Q: A tryptophan on a loop stands out at this site, with a proline-glutamine pair on another loop nearby. It belongs to a bacterial DUF3850 domain-containing protein, possibly shown as just one domain, and the binder is a nanobody.

Target: MKHHDLKTWPPYFQDVMTGVKSFELRENDRDFAVGDTLCLREWDPQVSQYTMRAVTRRVVYVLPGGAFGLASTHVILGLGSI

Starting nanobody: DVQLVESGGGLVQPGGSLRLSCAYSGSLSFYYQIDWYRQAPGKERELVAGIYRSPSSGADSTNYADSVKGRFTISRDSAKNTVYLQMNSLKPEDTAVYYCNARNPLSDSGKDYWGQGTQVTVSS

Predicted complex (target, then binder):
């Protein structure tokens, strides 16, 4: 079980925080697995700074790229509660 | 794999106008954050304006540095893969090299892309 920190831009962060967005689409730059935890840290790309808001989610589903129009370099992560 | 090319810089009198263009590669997603920065000699590079596609509304969202609000307008022509910076009421303090920057919201590496820059000179 791994813990991952992810920079999450403000509009996407807001939707995950409220529960409207229950997934993450990302470049697959590490070995995400079901059971891992994500710390989604709000990060403002225009000033390259964290805003200090964060939420934690559990990976409950992994859709690897290479099918359904998703590039092989990317992954969709289903998000659940801790 | 992402390239940005700025154009439209030049010499202009105070109170004048210029429109800068940032042409980007055709495979670049609408969701990239596209920003204009500027750097005057001996000064730090500073944010001027930015544009991104809001995921909730599907519309472009824009923001500006306080020093340019009301004078500069950032816009996008997605059919031409181009972001514009319309600069009006130019002042000598706007003199700088202007750079276009792109960042991918799907990447956690912090990788960004810069153009070569275009010189804007406002001389009194």
């Amino acid at each position: 079980m791994k813990h991952h920190d992810l920079k999450t831009w403000p509009p996407y962060f807001q939707d995950v925080m409220t529960g409207v967005k229950s997934f993450e689409l990302r470049e697959n730059d590490r070995d995400f697995a079901v059971g891992d935890t994500l710390c989604l840290r709000e990060w403002d790309p225009q000033v390259s700074q964290y805003t200090m808001r964060a939420v934690t989610r559990r990976v409950v589903y992994v859709l690897p790229g290479g099918a359904f129009g998703l590039a092989s370099t990317h992954v969709i992560l289903g998000l659940g509660s801790i | 794999d992402v390239q940005l090319v700025e154009s439209g810089g030049g010499l202009v009198q105070p109170g004048g106008s210029l429109r800068l263009s940032c042409a980007y590669s055709g495979s670049l997603s609408f969701y990239y954050q596209i920003d204009w920065y500027r750097q005057a000699p001996g000064k730090e590079r500073e944010l001027v304006a930015g544009i991104y596609r809001s995921p909730s509304s599907g519309a472009d969202s824009t923001n500006y540095a306080d020093s340019v609000k009301g004078r500069f307008t950032i816009s996008r022509d997605s059919a031409k893969n181009t972001v514009y910076l319309q600069m009006n009421s130019l002042k000598p303090e706007d003199t700088a090299v202007y750079y276009c920057n792109a960042r991918n919201p799907l990447s956690d590496s912090g990788k960004d892309y810069w153009g070569q820059g275009t010189q804007v000179t406002v001389s009194s």

How does the binder meet that tryptophan?

A: Its Gln33, Arg103 and Pro105 rest against it, at target position 9. Numbering runs sequentially along each chain, without an antibody scheme. Every structure and binding effect here is computed, and no binder has been made or tested. The starting nanobody is the first template, the best design so far, on which each new one is built and judged.

Q: What does Asp35His do in the binder's CDR1?

A: It is expected to hurt. Asp35 hydrogen-bonds to target Gln46, and with histidine no reliable binding pose emerges. The larger ring may be unable to reproduce that bond.

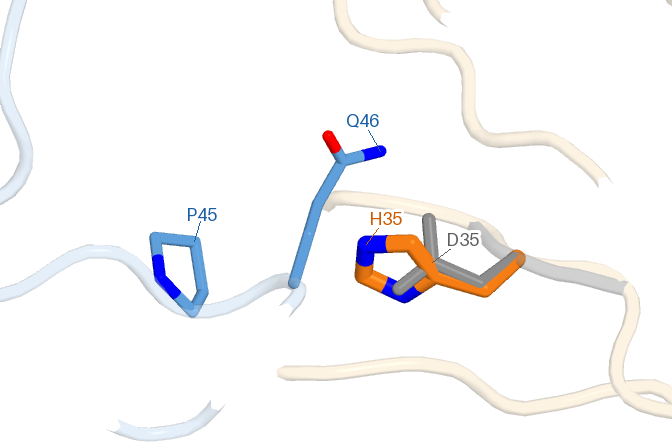
Asp35His overlaid on the template's pose near target Pro45 and Gln46, with the old side chain gray, the new one orange and target residues blue. Here and below, any dashes link polar atoms that lie close in one sampled model; the text goes by what most predictions agree on, which may be fewer bonds.

Q: And Gln33Ile, in the same loop?

A: The modelled interface deteriorates. Gln33 lies against target Trp9 and Gln46, while the isoleucine design has no convincing placement. Isoleucine branches close to the backbone, which may be awkward here.

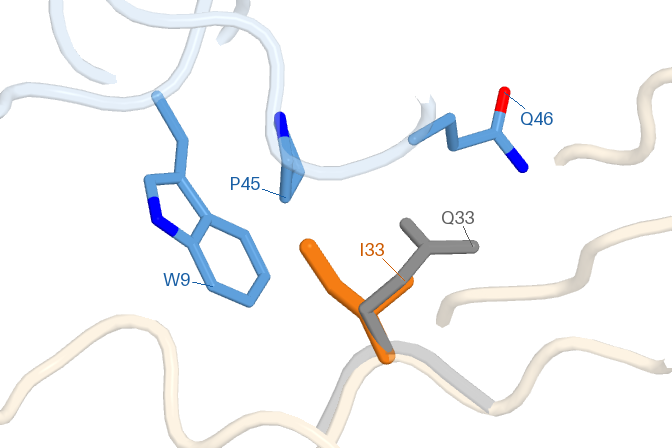
Gln33Ile overlaid on the template's pose near target Trp9, Pro45 and Gln46.

Q: What about Gln33Met/Gly50Tyr/Ser107Tyr?

A: That is computed to be unfavorable, and the pose becomes uncertain. Gly50 in CDR2 only brushes target Gln46, and Ser107 in CDR3 hydrogen-bonds to target Glu27. Tyrosines could crowd both spots, but no one mutation can be blamed.

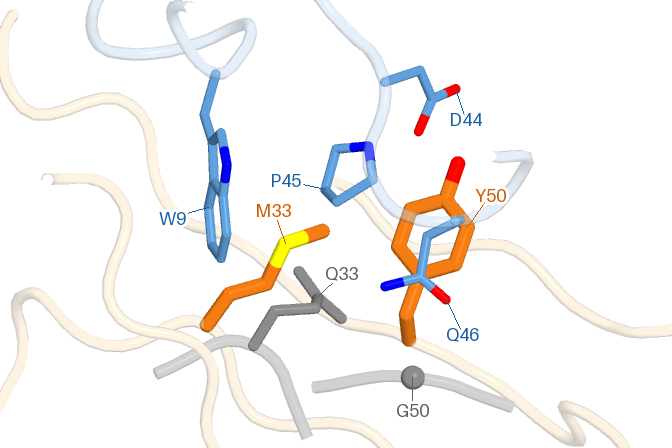
Gln33Met and Gly50Tyr with target Trp9, Asp44, Pro45 and Gln46.

Q: How does Tyr52Lys/Ser56Leu/Asp108Tyr fare?

A: It is predicted to be harmful, with no dependable pose. In the template, Tyr52 leans on target Pro11, Ser56 grazes target Asp15, and Asp108 forms salt bridges with target Arg26 and Arg30. Losing that negative charge is one plausible cause.

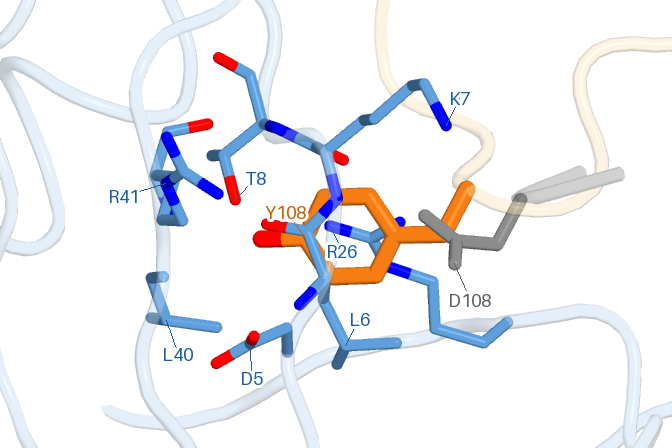
Asp108Tyr overlaid on the template's pose, with target residues including Leu6, Lys7 and Arg26.

Q: And Pro105His/Ser107Leu/Lys111Glu, all in CDR3?

A: This design is expected to hurt binding too, and its position on the target is unresolved. It gives up the proline that nestles against target Trp9 and Tyr12, and the serine hydroxyl available to target Glu27. Lys111 has no lasting contact to lose.

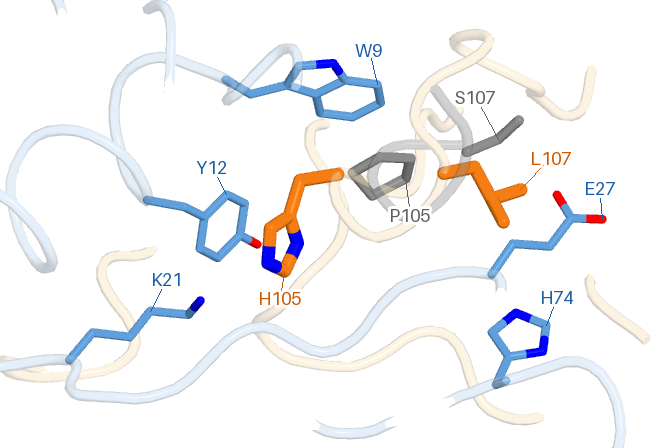
Pro105His and Ser107Leu with target residues including Trp9, Tyr12 and Glu27.

Q: What happens with Gln33Leu?

A: The modelled interface improves, and this design becomes the template. Leucine keeps the contacts with target Trp9 and Gln46 and adds Pro45. In the binder's framework, Asn63 now packs against target Gln46, while Tyr37 loses its hydrogen bond to that residue's backbone. A nonpolar side chain seems to suit the tryptophan and proline rings, but shape evidently matters, since isoleucine does not share the benefit.

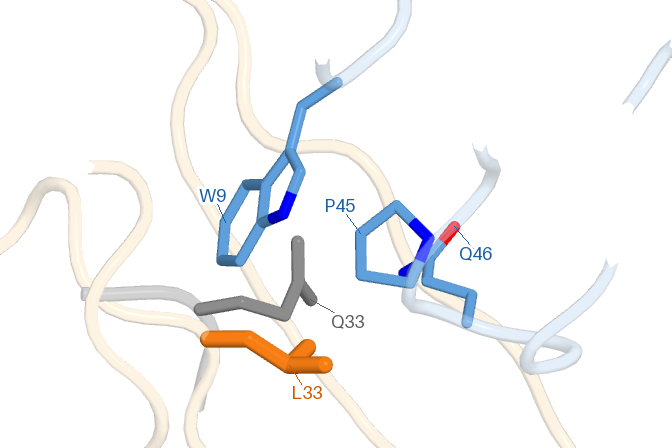
Gln33Leu with target Trp9, Pro45 and Gln46.

Q: What does Leu106Ser do in CDR3?

A: It is computed to be unfavorable, so Leu106 stays. Both residues touch target Leu25 and pair backbone to backbone with Glu27. Serine adds contact with target Arg26 and a hydrogen bond to His74, so the contacts alone do not explain the setback.

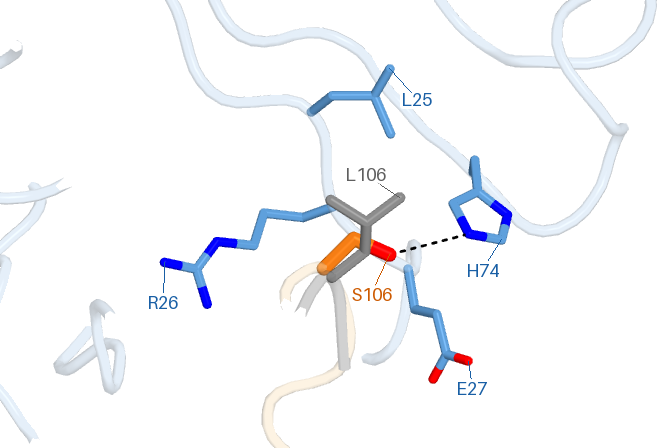
Leu106Ser with target Leu25, Arg26, Glu27 and His74.

Q: And Leu33Ile/Pro55Arg/Ser56Arg?

A: The modelled interface deteriorates sharply, leaving no trustworthy pose. Leu33 no longer covers target Trp9, Pro45 and Gln46, and two long, charged side chains enter CDR2, where Pro55 rests on target Tyr12. Isoleucine's earlier showing makes it a suspect, though the arginines may contribute.

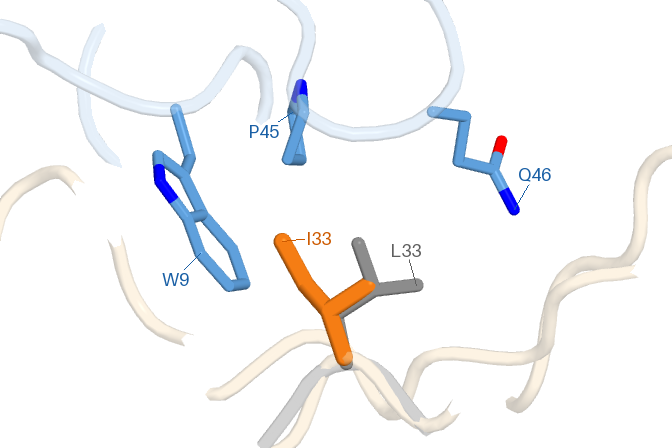
Leu33Ile overlaid on the template's pose near target Trp9, Pro45 and Gln46.

Q: How about Tyr31Trp/Ser56Ile/Arg103Val?

A: It is predicted to be very harmful, with no settled placement. Tyr31 and Ser56 make only glancing contacts, but Arg103 hydrogen-bonds to the backbone of target Pro45. Valine's side chain cannot do that, which may be part of the cost.

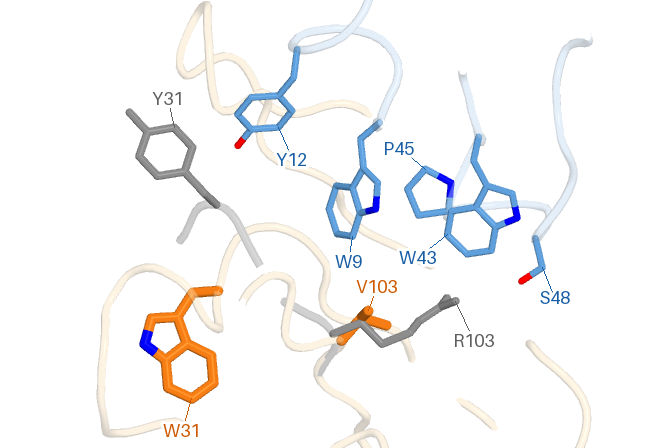
Arg103Val and Tyr31Trp overlaid on the template's pose, with target residues including Trp9, Tyr12 and Pro45.

Q: What comes of Leu28Ile/Asn104Ser/Leu106Ser?

A: The combination is expected to help greatly, and it is the new template. Position 28 has no stable target contact before or after. Asn104 by now only skims target Trp9 and Glu27, and serine skims just Trp9. Ser106 again reaches target Arg26 and His74, while Asp108 loses its salt bridge to Arg26. Since Leu106Ser alone is unfavorable, the gain appears to need one or both companions. Perhaps a smaller residue at 104 lets CDR3 settle differently, but the contacts do not establish that.

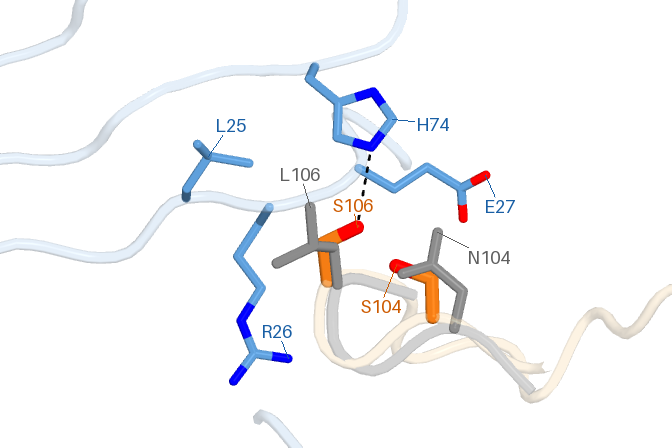
Leu106Ser and Asn104Ser with target Leu25, Arg26, Glu27 and His74.

Q: And Tyr52Asn/Pro105Leu/Asp108Ile?

A: That is computed to be strongly unfavorable, and no clear pose remains. Tyr52 and Pro105 both pack against target Trp9, while Asp108 bonds to target Arg30 and the Lys7 backbone. All three change together, so their shares of the loss are unknown.

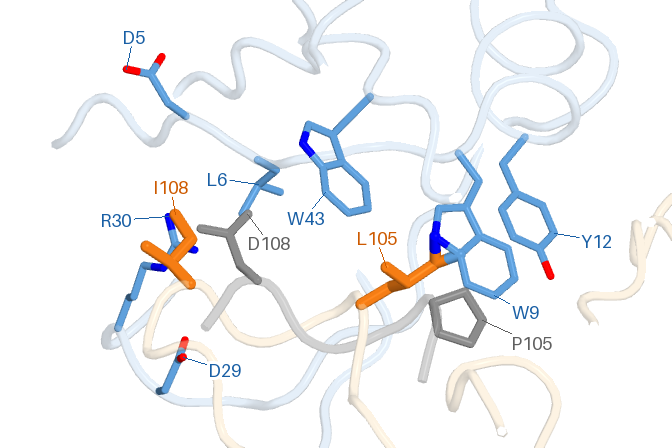
Asp108Ile and Pro105Leu with target residues including Leu6, Trp9, Tyr12 and Arg30.

Q: What about Tyr52Met by itself?

A: It is predicted to be harmless but no real gain, so the template keeps Tyr52. Tyrosine touches target Trp9, Pro11 and Gln46, and methionine only Trp9. The binder's Ser54 leaves target Pro11 and its Ser61 stops hydrogen-bonding to Gln46, while its Arg103 gains contact with Trp9. A sizeable nonpolar group against the tryptophan may be enough here.

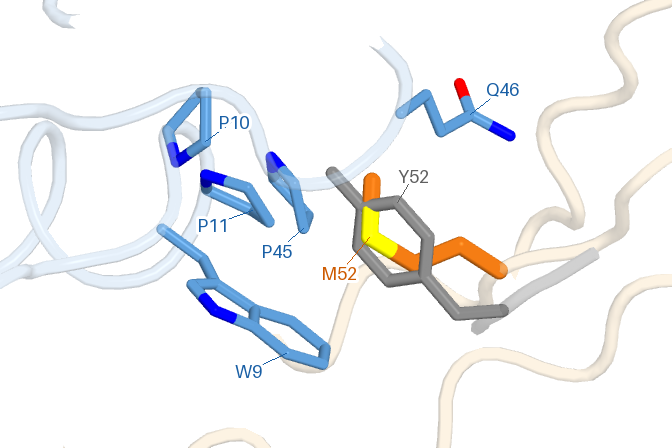
Tyr52Met with target Trp9, Pro10, Pro11, Pro45 and Gln46.

Q: What does Ser104Trp do?

A: It is expected to hurt badly. Ser104 hardly reaches target Trp9, yet with tryptophan in its place the nanobody finds no credible pose. There is probably too little room for so large a ring.

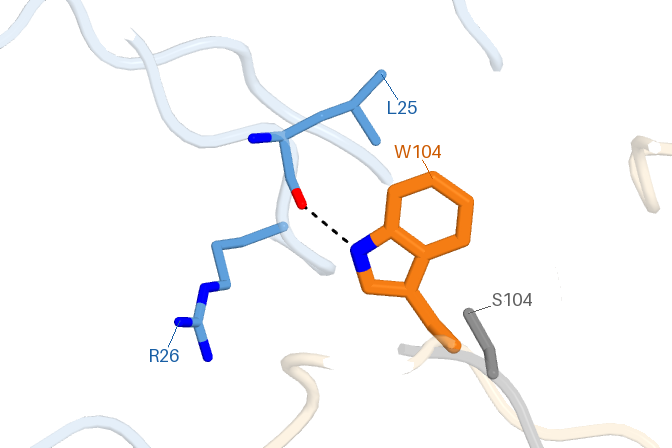
Ser104Trp with target Leu25 and Arg26.

Q: And Ser56Arg/Pro105Phe/Ser107Leu?

A: The modelled interface deteriorates severely, and the pose is in doubt. In this template Ser56 hydrogen-bonds to target Asp15, as Ser107 does to Glu27. Both hydroxyls go, along with Pro105's compact fit against target Trp9 and Tyr12, and any of these could matter.

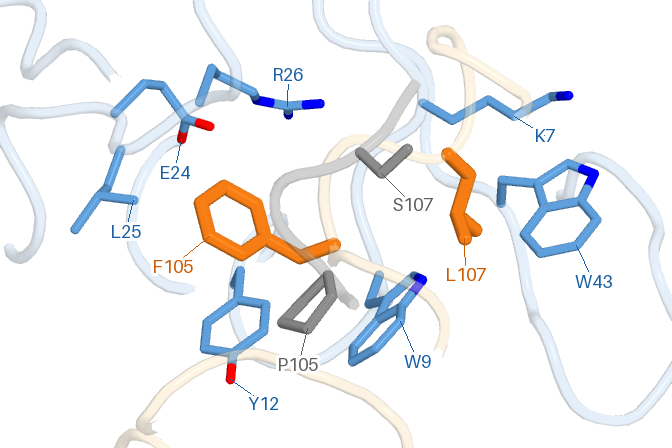
Pro105Phe and Ser107Leu with target residues including Trp9, Tyr12 and Leu25.

Q: How does Tyr31Leu/Gly50Ser turn out?

A: The pair is predicted to be helpful and is carried into the template. Leu31, like the tyrosine, only brushes target Trp9 and Tyr12. Where Gly50 scarcely meets target Gln46, Ser50 packs against it and hydrogen-bonds through both backbone and side chain. A small hydroxyl suits a glutamine amide, making Ser50 the likelier contributor, though neither mutation appears alone.

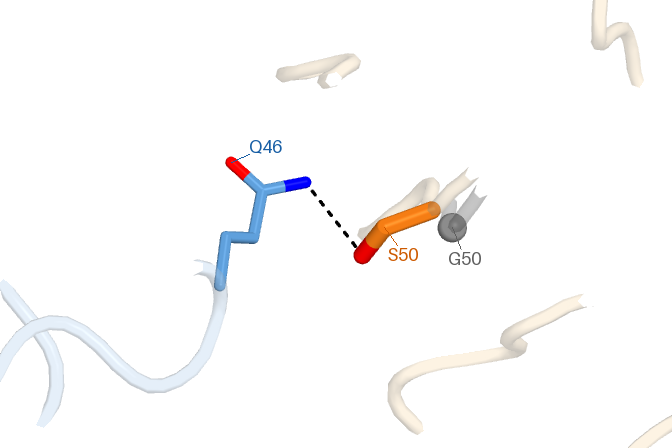
Gly50Ser with target Gln46.

Q: What about Tyr52Gly/Ser56Leu?

A: It is computed to be highly unfavorable. Tyr52 now spans target Trp9, Pro11, Pro45 and Gln46, and glycine holds none of them. Leu56 touches target Asp15 and Val20 but gives up the hydrogen bond to Asp15. The binder's Ser50 and Ser61 lose their backbone bonds to target Gln46, and its Ser54 leaves Pro11. Extra contacts from Arg103 and a restored salt bridge from Asp108 to target Arg26 apparently cannot compensate.

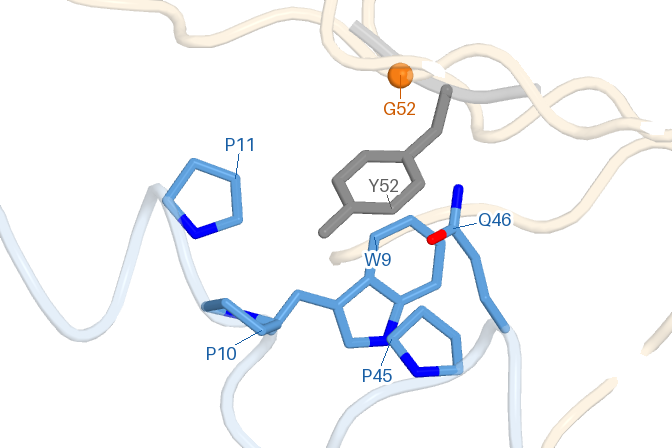
Tyr52Gly with target Trp9, Pro10, Pro11, Pro45 and Gln46.

Q: And Ser50Asn/Arg103Leu?

A: This design is expected to hurt considerably. Asn50 still hydrogen-bonds to target Gln46, but Leu103 trades arginine's bond to the target Pro45 backbone for packing on Trp9. CDR2 also loses contacts with target Pro11 and Asp15, and the binder's Asp112 comes close to the like-charged target Glu27. Either mutation could be behind these shifts.

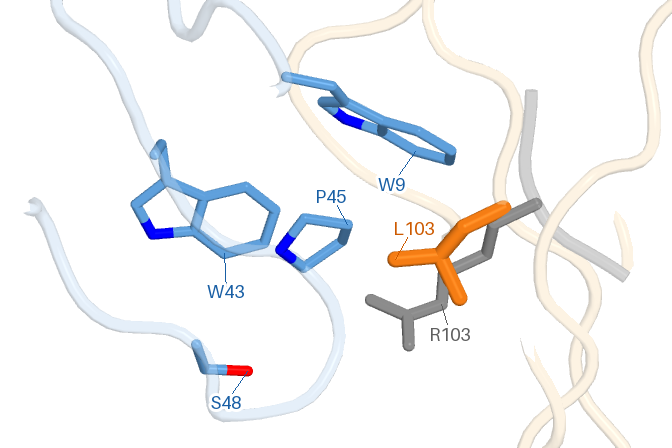
Arg103Leu with target Trp9, Trp43, Pro45 and Ser48.

Q: What happens with Ser50Arg/Ser104Glu/Pro105Tyr?

A: The modelled interface deteriorates markedly, with no reliable arrangement of the two proteins. Three small residues become larger, one facing target Gln46 and two beside target Trp9. Crowding is a reasonable guess, but it cannot be pinned on one position.

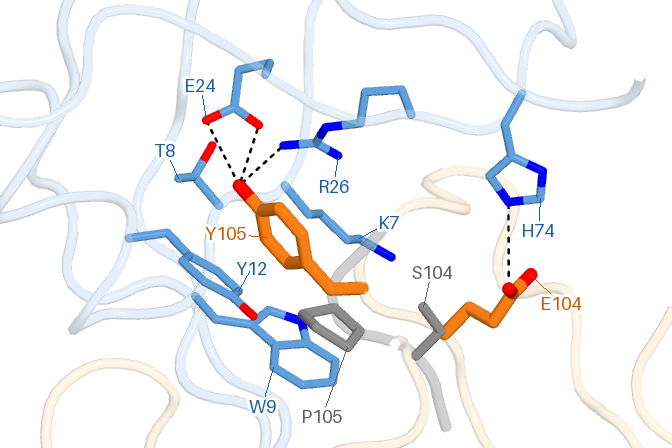
Pro105Tyr and Ser104Glu with target residues including Trp9, Tyr12 and Arg26.

Q: And Arg103Gly?

A: On its own it is predicted to be very harmful, and the nanobody has no secure pose. Arginine's hydrogen bond to the target Pro45 backbone is gone, and glycine may also loosen CDR3. This fits the poor showing of the designs with valine or leucine here, neither of which has a side-chain hydrogen-bond donor.

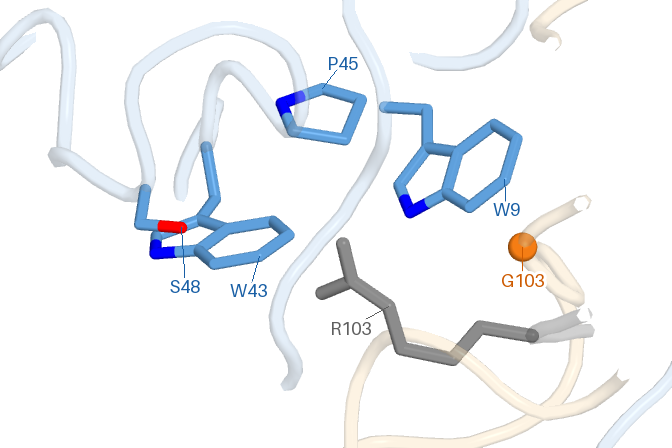
Arg103Gly with target Trp9, Trp43, Pro45 and Ser48.

Q: Which design is best overall?

A: It is the template carrying Leu28Ile/Tyr31Leu/Gln33Leu/Gly50Ser/Asn104Ser/Leu106Ser. It is computed to be far more favorable than the starting nanobody, and its interface is modelled with confidence.

Its sequence: DVQLVESGGGLVQPGGSLRLSCAYSGSISFLYLIDWYRQAPGKERELVASIYRSPSSGADSTNYADSVKGRFTISRDSAKNTVYLQMNSLKPEDTAVYYCNARSPSSDSGKDYWGQGTQVTVSS

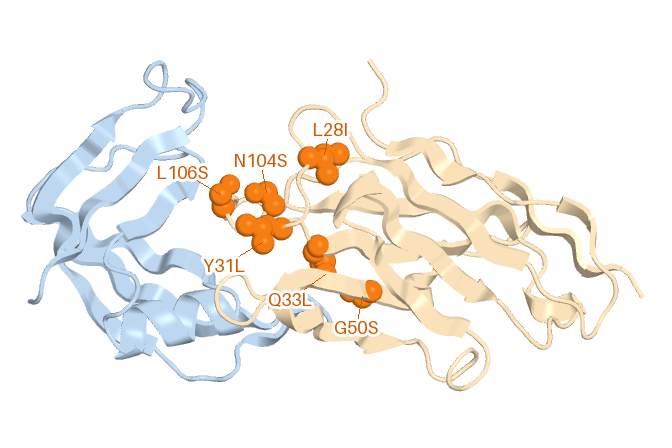
The whole final complex, with the target pale blue, the binder pale orange and side chains that differ from the start as orange spheres.

Q: So what does this target want from a binder?

A: The predictions favor nonpolar cover around target Trp9 and its neighboring prolines, supplied by the binder's Leu33, Tyr52, Pro55 and Pro105. Leucine is preferred to isoleucine at 33, and methionine can stand in at 52. They also favor keeping Arg103, which bonds to the target Pro45 backbone.

Around that patch, the favored side chains are small and polar. The binder's Ser50 and Ser61 bond to target Gln46, Ser56 to Asp15, and Ser107 to Glu27, while the acidic Asp108 pairs with target Arg30. Ser106 bonds to target His74 but is favored only alongside Ile28 and Ser104.

The predictions argue against histidine at binder position 35, tryptophan at 104 and glycine at 103. Designs that enlarge 50 beyond serine, strip the side chain from 52, or replace Ser56, Pro105, Ser107 or Asp108 also fare poorly, though those warnings rest only on combined mutations.